A proline in an exposed loop is the landmark of this site on the protein component of bacterial ribonuclease P. The site also takes in a glycine-rich turn and the end of a helix, and the binder is a nanobody.

Target sequence: MNTENEAEDRRLRRTERLLDGRDYRRVSRKGRRLTSRGFVMLVSPSRETETEQGPQAARLGMSASRRVGNAVTRNRVKRQIREWYRAEKHIIPGGKDYVLIVRRPAAGMSSGEIRQMLSRLIDQMSAKSQAGAVSRR

Starting nanobody: EVQLVESGGGLVQTGDSLRLSCAASGSTLSFHVMAWFRQAPGKQRELVARVSLDGDTTYADFAKVRFTISRDTAKQTVYLQMSSLRPEDTAVYYCAVRNRNSVYWGQGTQVTVSS

Structure prediction before any mutation:
């Protein structure tokens, strides 16, 4: 099944996922670091786009080590991240690869707290807009 | 329904500058990324520069020193300031924008740089 029919609301599309280990390593080693309670987000520009595809969509990878909690806990937090990412699609900059690292404090957070902490990461990105970029709201 | 209108291309001499503009209409939401691509005769279309919604920019190696991309999100317009133009910059320049799911392309504007 080369093209998966994803349910329109719950899973990230393949084009929105950071799947290649080389991309994970690149973003993790060279990416800009943003932090909030329970999360670290590493951000790097997408690799150069091929001609017919145009400017690239944002791609998201997630990492949650066993130190965060058991598999049930890690999967719950990852699901909340995916739901947040889908819900905030209009404010998440494209042309970038994102690696979201879950830290232990996230394990005890409610769904609302998780979304709040993730949104604070995006707010940190917007603080750079004064360098001549157009602000978004 | 999204439409892109490019302008600013033309015939110039080596060393000249040009400013390309691209205005997008037909969407009330801001685009996640806006970009310029170019295609010289017989070559594949290649990225020149892109600017993300947060203002971060990325340039192809050939463009890093000589070109500047910027956007005006309120006007949904993206610009490419090209300086120190060379004959190898001769190409059709295309504006491209992306929302989450879709990429939209302009019709292209010709830039010709004579020796």
């Amino acid at each position: 099944m080369n093209t998966e029919n994803e349910a329109e609301d719950r899973r990230l599309r393949r084009t929105e996922r950071l799947l290649d280990g080389r991309d994970y390593r690149r973003v993790s080693r060279k990416g800009r670091r943003l932090t909030s309670r329970g999360f670290v987000m590493l951000v790097s520009p997408s690799r150069e786009t091929e001609t017919e595809q145009g400017p690239q969509a944002a791609r998201l990878g997630m990492s949650a080590s066993r130190r965060v909690g058991n598999a049930v806990t890690r999967n719950r937090v990852k699901r909340q991240i995916r739901e947040w990412y889908r819900a905030e699609k209009h404010i998440i900059p494209g042309g970038k690869d994102y690696v979201l690292i879950v830290r232990r404090p996230a394990a005890g957070m409610s769904s609302g707290e998780i979304r709040q902490m993730l949104s604070r990461l995006i707010d940190q990105m917007s603080a750079k807009s004064q360098a001549g970029a157009v602000s978004r709201r | 329904e999204v439409q892109l209108v490019e302008s600013g291309g033309g015939l110039v001499q080596t060393g000249d500058s040009l400013r390309l503009s691209c205005a997008a209409s037909g969407s009330t939401l801001s685009f996640h990324v806006m970009a310029w691509f170019r295609q010289a005769p017989g070559k594949q279309r290649e990225l020149v520069a892109r600017v993300s919604l947060d203002g971060d920019t990325t340039y192809a190696d050939f463009a890093k020193v000589r070109f500047t991309i910027s956007r005006d999100t309120a006007k949904q317009t993206v610009y490419l300031q090209m300086s120190s133009l060379r004959p190898e910059d001769t190409a059709v320049y295309y504006c491209a924008v992306r929302n989450r799911n879709s990429v939209y392309w302009g019709q292209g504007t010709q830039v010709t740089v004579s020796s």

Every structure and binding effect described here is computed, and none is measured at the bench. Numbering runs sequentially along each chain, with no antibody scheme.

At the start, the nanobody's Val33, Ala35, Phe37, Ala96 and Arg98 surround that proline, target Pro55. Its CDR1 and CDR2 loops meet the target's stretch from Lys89 to Lys96. Each mutant is built on, and compared with, the best design so far, called the template. Replacements carry forward only when a mutant becomes the template.

## Mutant 1

Q: What happens with V33A in CDR1 and A96G in CDR3?

A: Predicted affinity decreases sharply. In the template, both side chains rest against target Pro55, and Val33 also touches target Gly94. The mutant has no reliable pose, but trimming both probably leaves the proline ring with too little nonpolar cover.

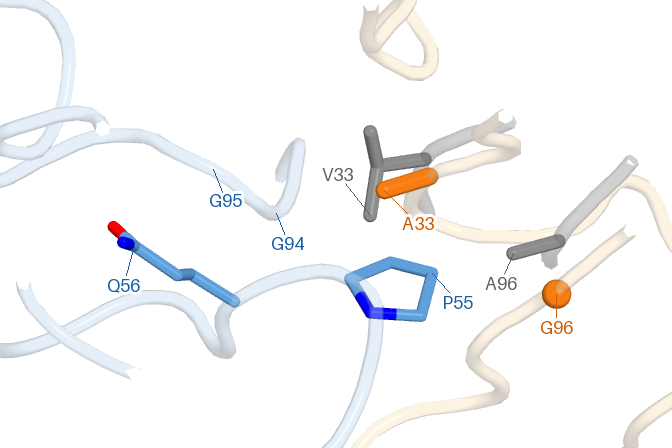
V33A and A96G near target Pro55 and Gly94, with old side chains gray, new ones orange and target residues blue. The close-ups each come from a single predicted structure, whose polar contacts are dashed; only those that persist from model to model count as bonds in the text.

## Mutant 2

Q: How does V33S in CDR1 fare with D54E in CDR2?

A: The pair is expected to hurt badly, and its placement is uncertain. Serine offers less nonpolar surface than valine to target Pro55. Asp54 lies against target Pro93 and forms a salt bridge with target Lys96; glutamate keeps the charge but may reach too far. Either could be responsible.

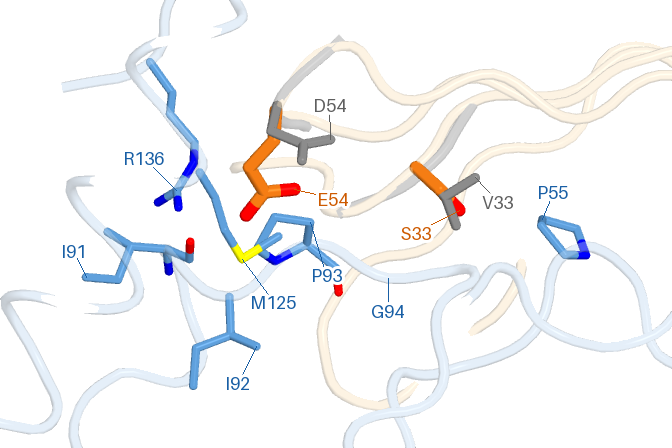
V33S and D54E, laid onto the template's pose, near target Pro55, Pro93 and Gly94.

## Mutant 3

Q: What follows from H32K in CDR1 and S52A in CDR2?

A: The modelled interaction gets weaker, with no dependable pose. His32 touches target Lys89 and His90 and hydrogen-bonds to the former's backbone, so lysine would bring like charges together. Alanine lacks the hydroxyl with which Ser52 bonds to the backbone of target Gly94.

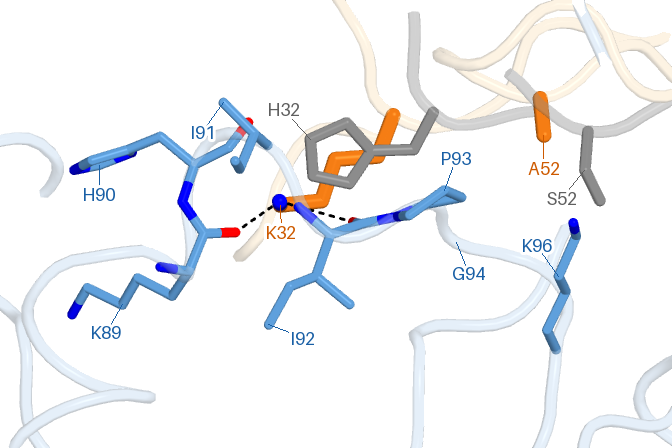
H32K and S52A beside target Lys89, His90 and Gly94.

## Mutant 4

Q: What do D54N and D56S do to CDR2?

A: They are predicted to be severely damaging. Both aspartates form salt bridges with target Lys96, and both replacements are neutral. The mutant cannot be placed with confidence, but leaving that lysine without an acidic partner is a plausible cause.

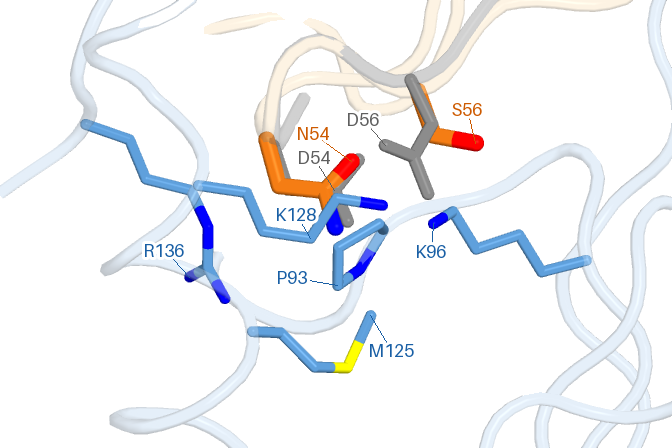
D54N and D56S, laid onto the template's pose, near target Pro93 and Lys96.

## Mutant 5

Q: And D54S in CDR2 with V97I in CDR3?

A: Predicted affinity decreases steeply, and no clear pose emerges. Val97 only grazes target Pro55, whereas Asp54 has a charge partner in target Lys96. Losing the acid is the likelier problem, although isoleucine might also disturb CDR3.

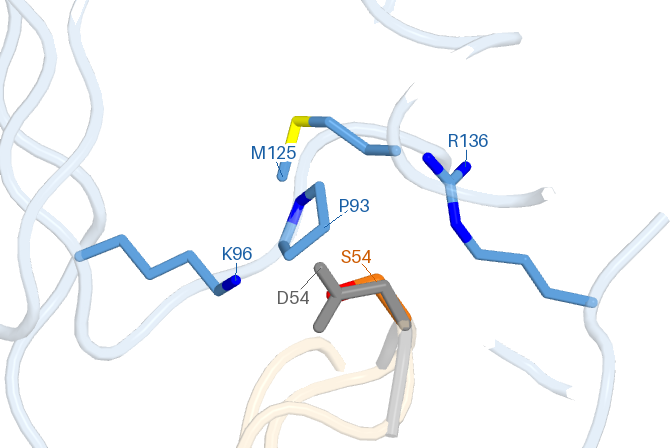
D54S near target Pro93 and Lys96.

## Mutant 6

Q: What is the effect of S30R and H32Q, both in CDR1?

A: They are expected to help, and this mutant becomes the template. Ser30 has no lasting contact, while arginine just reaches target His90 and Ile91. Gln32 gives up histidine's packing but hydrogen-bonds to the backbone of target Lys89 and Ile92, keeping the main-chain bond to target Gly94. A flexible amide may suit these exposed backbone groups, though the credit is shared.

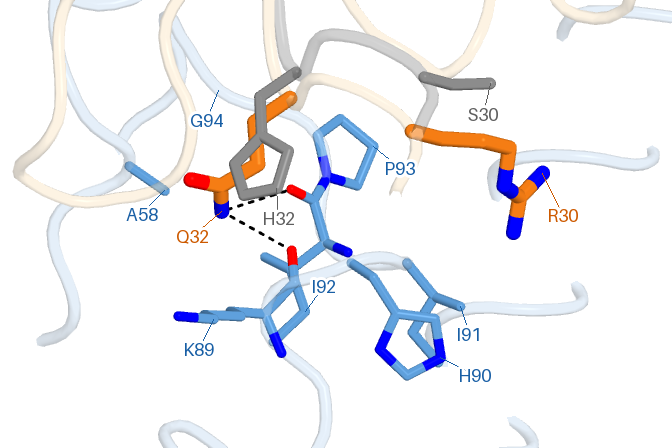
S30R and H32Q near target Lys89, His90, Ile91 and Ile92.

## Mutant 7

Q: How does the template respond to Y59A in CDR2 and R100N in CDR3?

A: Predicted affinity increases greatly, and both replacements are kept. In the template, Arg100 forms a salt bridge with target Glu16 but also lies against target Arg86 and Lys89. Asn100 keeps the lysine contact without a positive charge, which may relieve repulsion. Tyr59 has no stable contact and Ala59 merely brushes target Glu48, so contacts say little about its share. The nanobody's Gln32 shifts its side-chain bonding to the backbone of target His90.

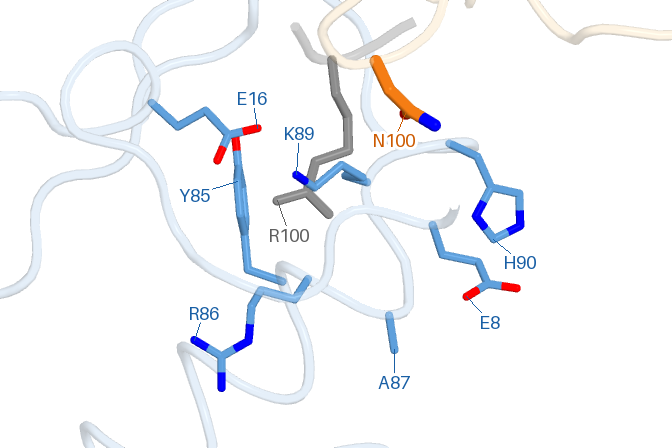
R100N near target Glu16, Arg86 and Lys89.

## Mutant 8

Q: What about D54S in CDR2 with A96R in CDR3?

A: The modelled interaction gets much weaker, and the pose is unresolved. Serine cannot reproduce the salt bridge from Asp54 to target Lys96. Arginine may also be too large for the space where Ala96 meets target Pro55.

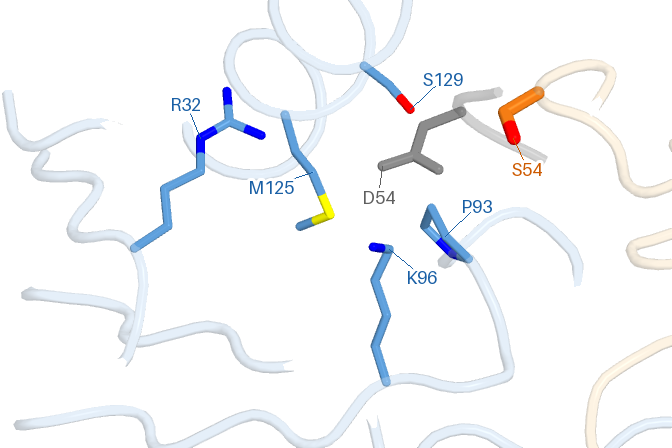
D54S near target Pro93, Lys96 and Met125.

## Mutant 9

Q: How do the CDR2 neighbours L53P and D54T perform?

A: Together they are predicted to be very damaging. Leu53 makes nonpolar contact with target Ile91 and Pro93; proline is shorter and constrains the backbone. Threonine removes the charge facing target Lys96. Without a trustworthy pose, both explanations remain guesses.

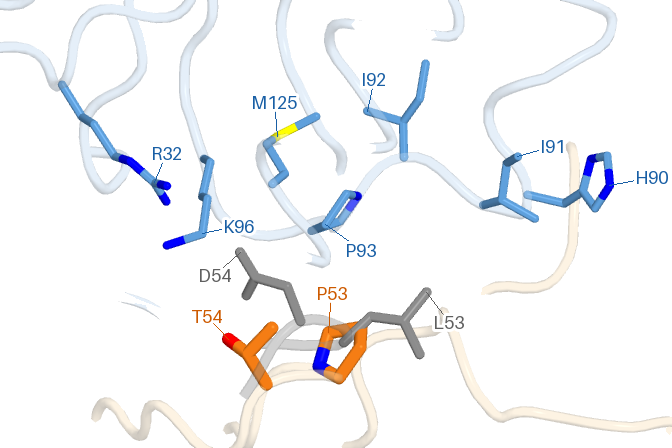
L53P and D54T near target Ile91, Pro93 and Lys96.

## Mutant 10

Q: What comes of R50W and S52V in CDR2?

A: Predicted affinity decreases by a wide margin. Arg50 hydrogen-bonds to the backbone of target Ser46 and Gly95, and Ser52 to that of target Gly94. Tryptophan and valine still touch this region but make none of those bonds, suggesting that packing cannot stand in for polar partners here. The nanobody's Ala35 also loses target Pro55, and its Asp61 comes close to the like-charged target Glu48.

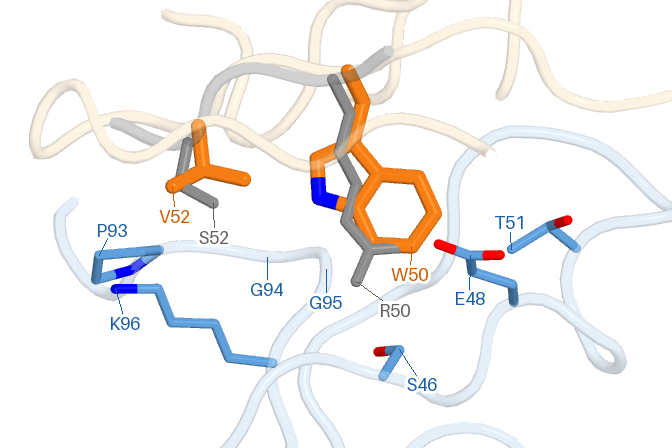
R50W and S52V near target Ser46, Gly94 and Gly95.

## Mutant 11

Q: Where do Q32Y in CDR1 and N100G in CDR3 lead?

A: They are expected to hurt considerably. Tyr32 still bonds to the backbone of target His90 and adds contact with target Ile91, but its main-chain bond to target Gly94 is gone. Gly100 no longer touches target Lys89. These losses seem to outweigh new contacts with target Glu50, including a salt bridge from the nanobody's Arg50.

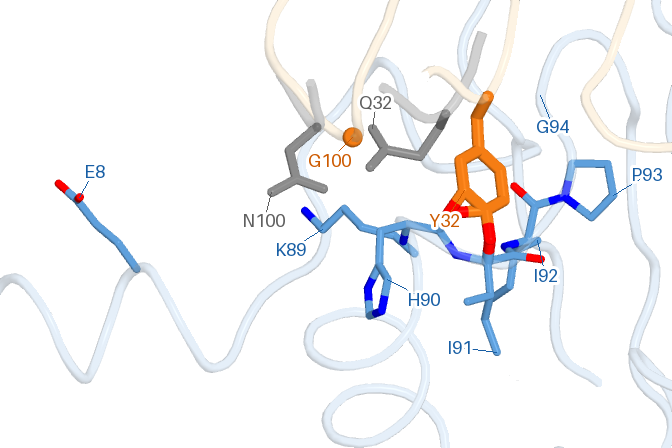
Q32Y and N100G near target Lys89, His90, Ile91 and Gly94.

## Mutant 12

Q: What does D54L in CDR2 bring, alongside V103Y in CDR3?

A: The modelled interaction gets far weaker, with no settled pose. Leucine might suit target Pro93 and Met125, which Asp54 touches, but it cannot pair with target Lys96. Val103 only skims the target's loop from Gln53 to Pro55, where tyrosine could be too bulky.

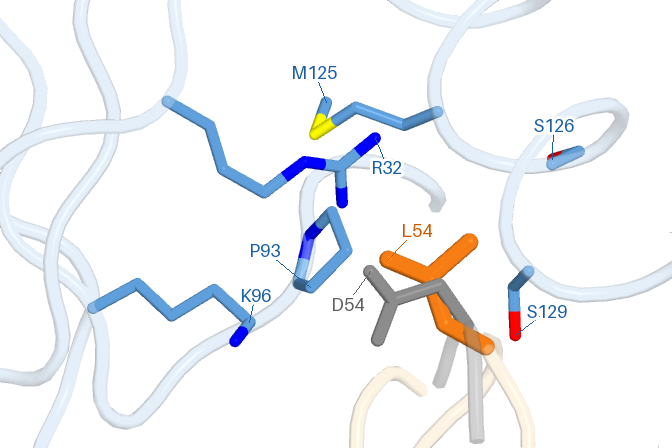
D54L near target Pro93, Lys96 and Met125.

## Mutant 13

Q: What happens with Q32E in CDR1 and N100K in CDR3?

A: Predicted affinity decreases. Glu32 keeps the main-chain bond to target Gly94 but loses the bond to the backbone of target His90, probably because a carboxylate cannot donate hydrogen bonds. Lys100 touches target Lys89 and His90, restoring a positive charge beside the lysine. A new bond from the nanobody's Asn101 to that lysine evidently does not compensate.

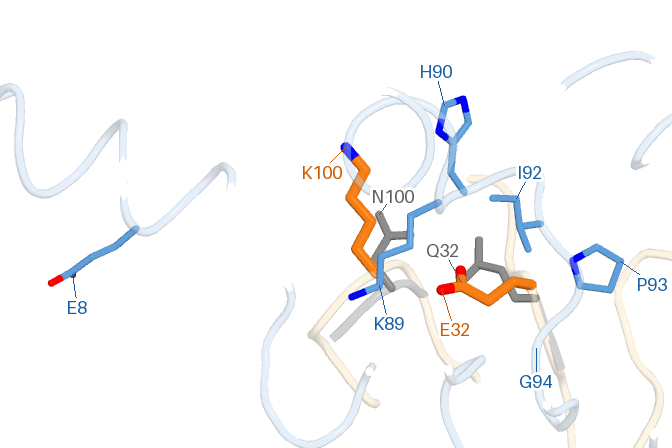
Q32E and N100K near target Lys89, His90 and Gly94.

## Mutant 14

Q: How do A35V in CDR1 and A59G in CDR2 compare with the template?

A: They are predicted to be tolerated, with essentially no change, so the template stays. Val35 touches target Pro55 as alanine does, while the nanobody's Phe37 loses that contact, perhaps an even trade. Gly59, like alanine, only grazes target Glu48.

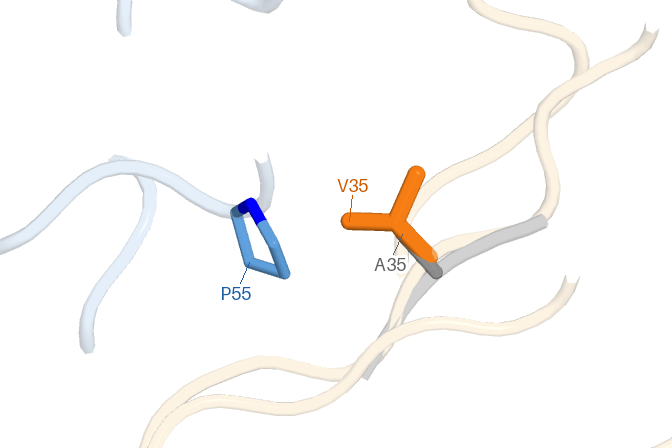
A35V beside target Pro55.

## Mutant 15

Q: What results from S52T in CDR2 and N101S in CDR3?

A: The pair is expected to hurt. Threonine retains a hydroxyl, yet it leans on target Lys96 and loses serine's bond to the backbone of target Gly94, possibly because its extra methyl spoils the geometry. Asn101 rests on target Arg13, which the shorter serine hardly reaches.

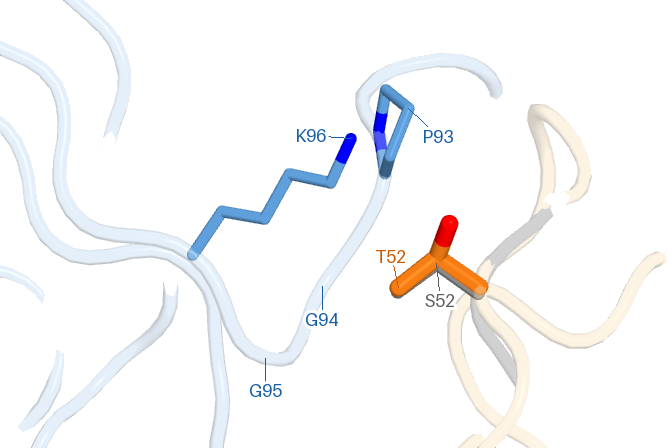
S52T near target Gly94 and Lys96.

## Mutant 16

Q: What about Q32A in CDR1 with L53K in CDR2?

A: This combination is predicted to be heavily damaging, and its pose is uncertain. Alanine cannot make glutamine's side-chain bond to the backbone of target His90. Lysine would put a charge where Leu53 covers the nonpolar target residues Ile91 and Pro93.

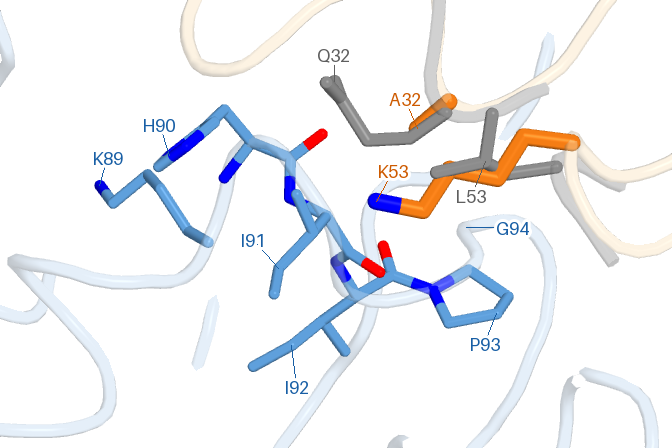
Q32A and L53K, laid onto the template's pose, near target His90, Ile91 and Pro93.

## Mutant 17

Q: How do D56G and T58S in CDR2 fare?

A: They are predicted to be advantageous, and the mutant becomes the template. Gly56 gives up the salt bridge to target Lys96, though Asp54 keeps its own. Ser58 settles against target Glu48, which threonine scarcely touches. In the framework, Phe37 gains contact with target Glu50, while Gln44 meets target Thr51 and hydrogen-bonds to target Glu52. Shedding an acid and some bulk may let the nanobody sit closer to this acidic loop.

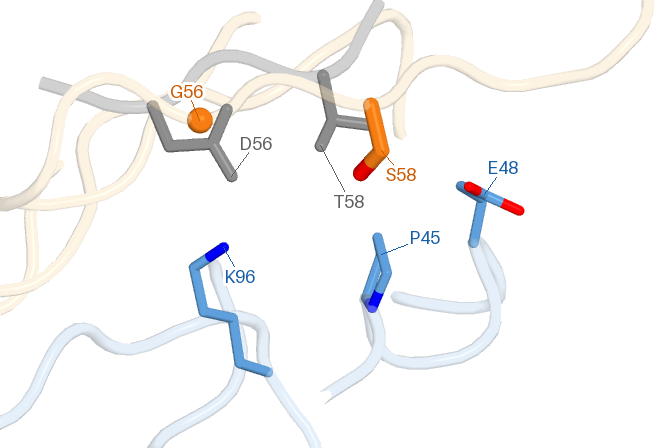
D56G and T58S near target Pro45, Glu48 and Lys96.

## Mutant 18

Q: What follows from A59M in CDR2 and R98E in CDR3?

A: Predicted affinity decreases drastically, and no convincing pose is found. Arg98 hydrogen-bonds to the backbone of target Pro55 and lies along target Gln56 and Ala57. Glutamate is shorter and cannot donate that bond. Methionine also restores bulk near target Glu48, so the blame cannot be assigned.

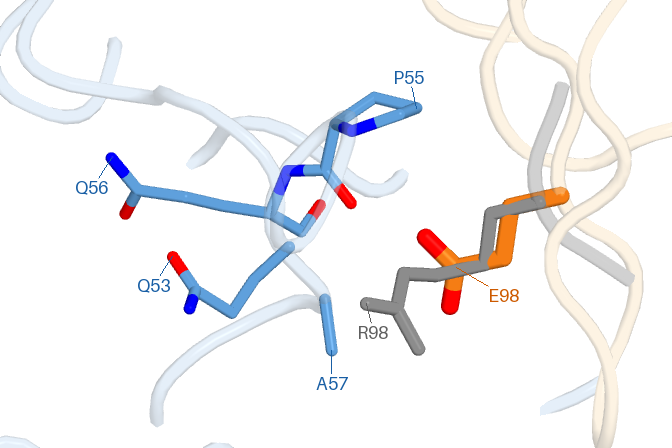
R98E, laid onto the template's pose, near target Pro55, Gln56 and Ala57.

## The resulting design

Mutant 17 is the best overall, carrying S30R, H32Q, D56G, T58S, Y59A and R100N. Its interface is modelled with confidence, and its predicted binding is far stronger than that of the starting nanobody.

Final nanobody: EVQLVESGGGLVQTGDSLRLSCAASGSTLRFQVMAWFRQAPGKQRELVARVSLDGGTSAADFAKVRFTISRDTAKQTVYLQMSSLRPEDTAVYYCAVRNNNSVYWGQGTQVTVSS

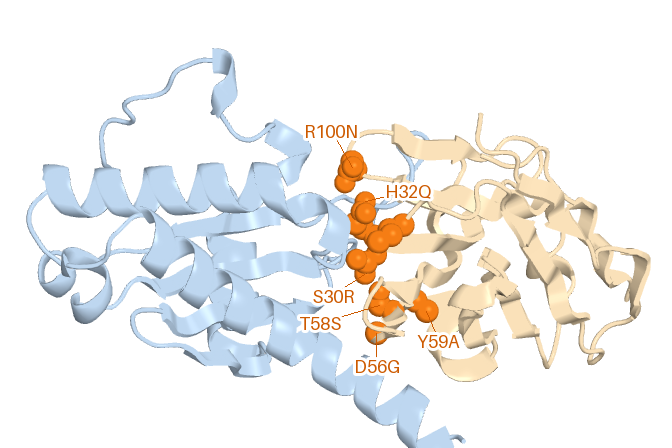
The whole final complex, with the target pale blue, the binder pale orange and side chains that differ from the start as orange spheres.

## What this target wants

Because replacements come in pairs, the lessons for single positions are inferences. Around target Pro55, the predictions favor compact nonpolar side chains at nanobody positions 33, 35 and 96, along with Phe37. For the target's exposed backbone, they favor well-placed hydrogen-bond donors: Gln32, Arg50, Ser52 and Arg98.

The models also prefer Leu53 against target Ile91 and Pro93, and Asp54 facing target Lys96. Every mutant that replaces Asp54 fares far worse, whereas the acid at 56 appears dispensable. Small residues at nanobody positions 56, 58 and 59 accompany close framework contact with the target's acidic loop, and neutral Asn100 seems to suit target Lys89.

The predictions argue against shrinking Val33, trading backbone hydrogen bonds for bulk, putting a charge or proline at nanobody position 53, and placing positive side chains beside target Lys89.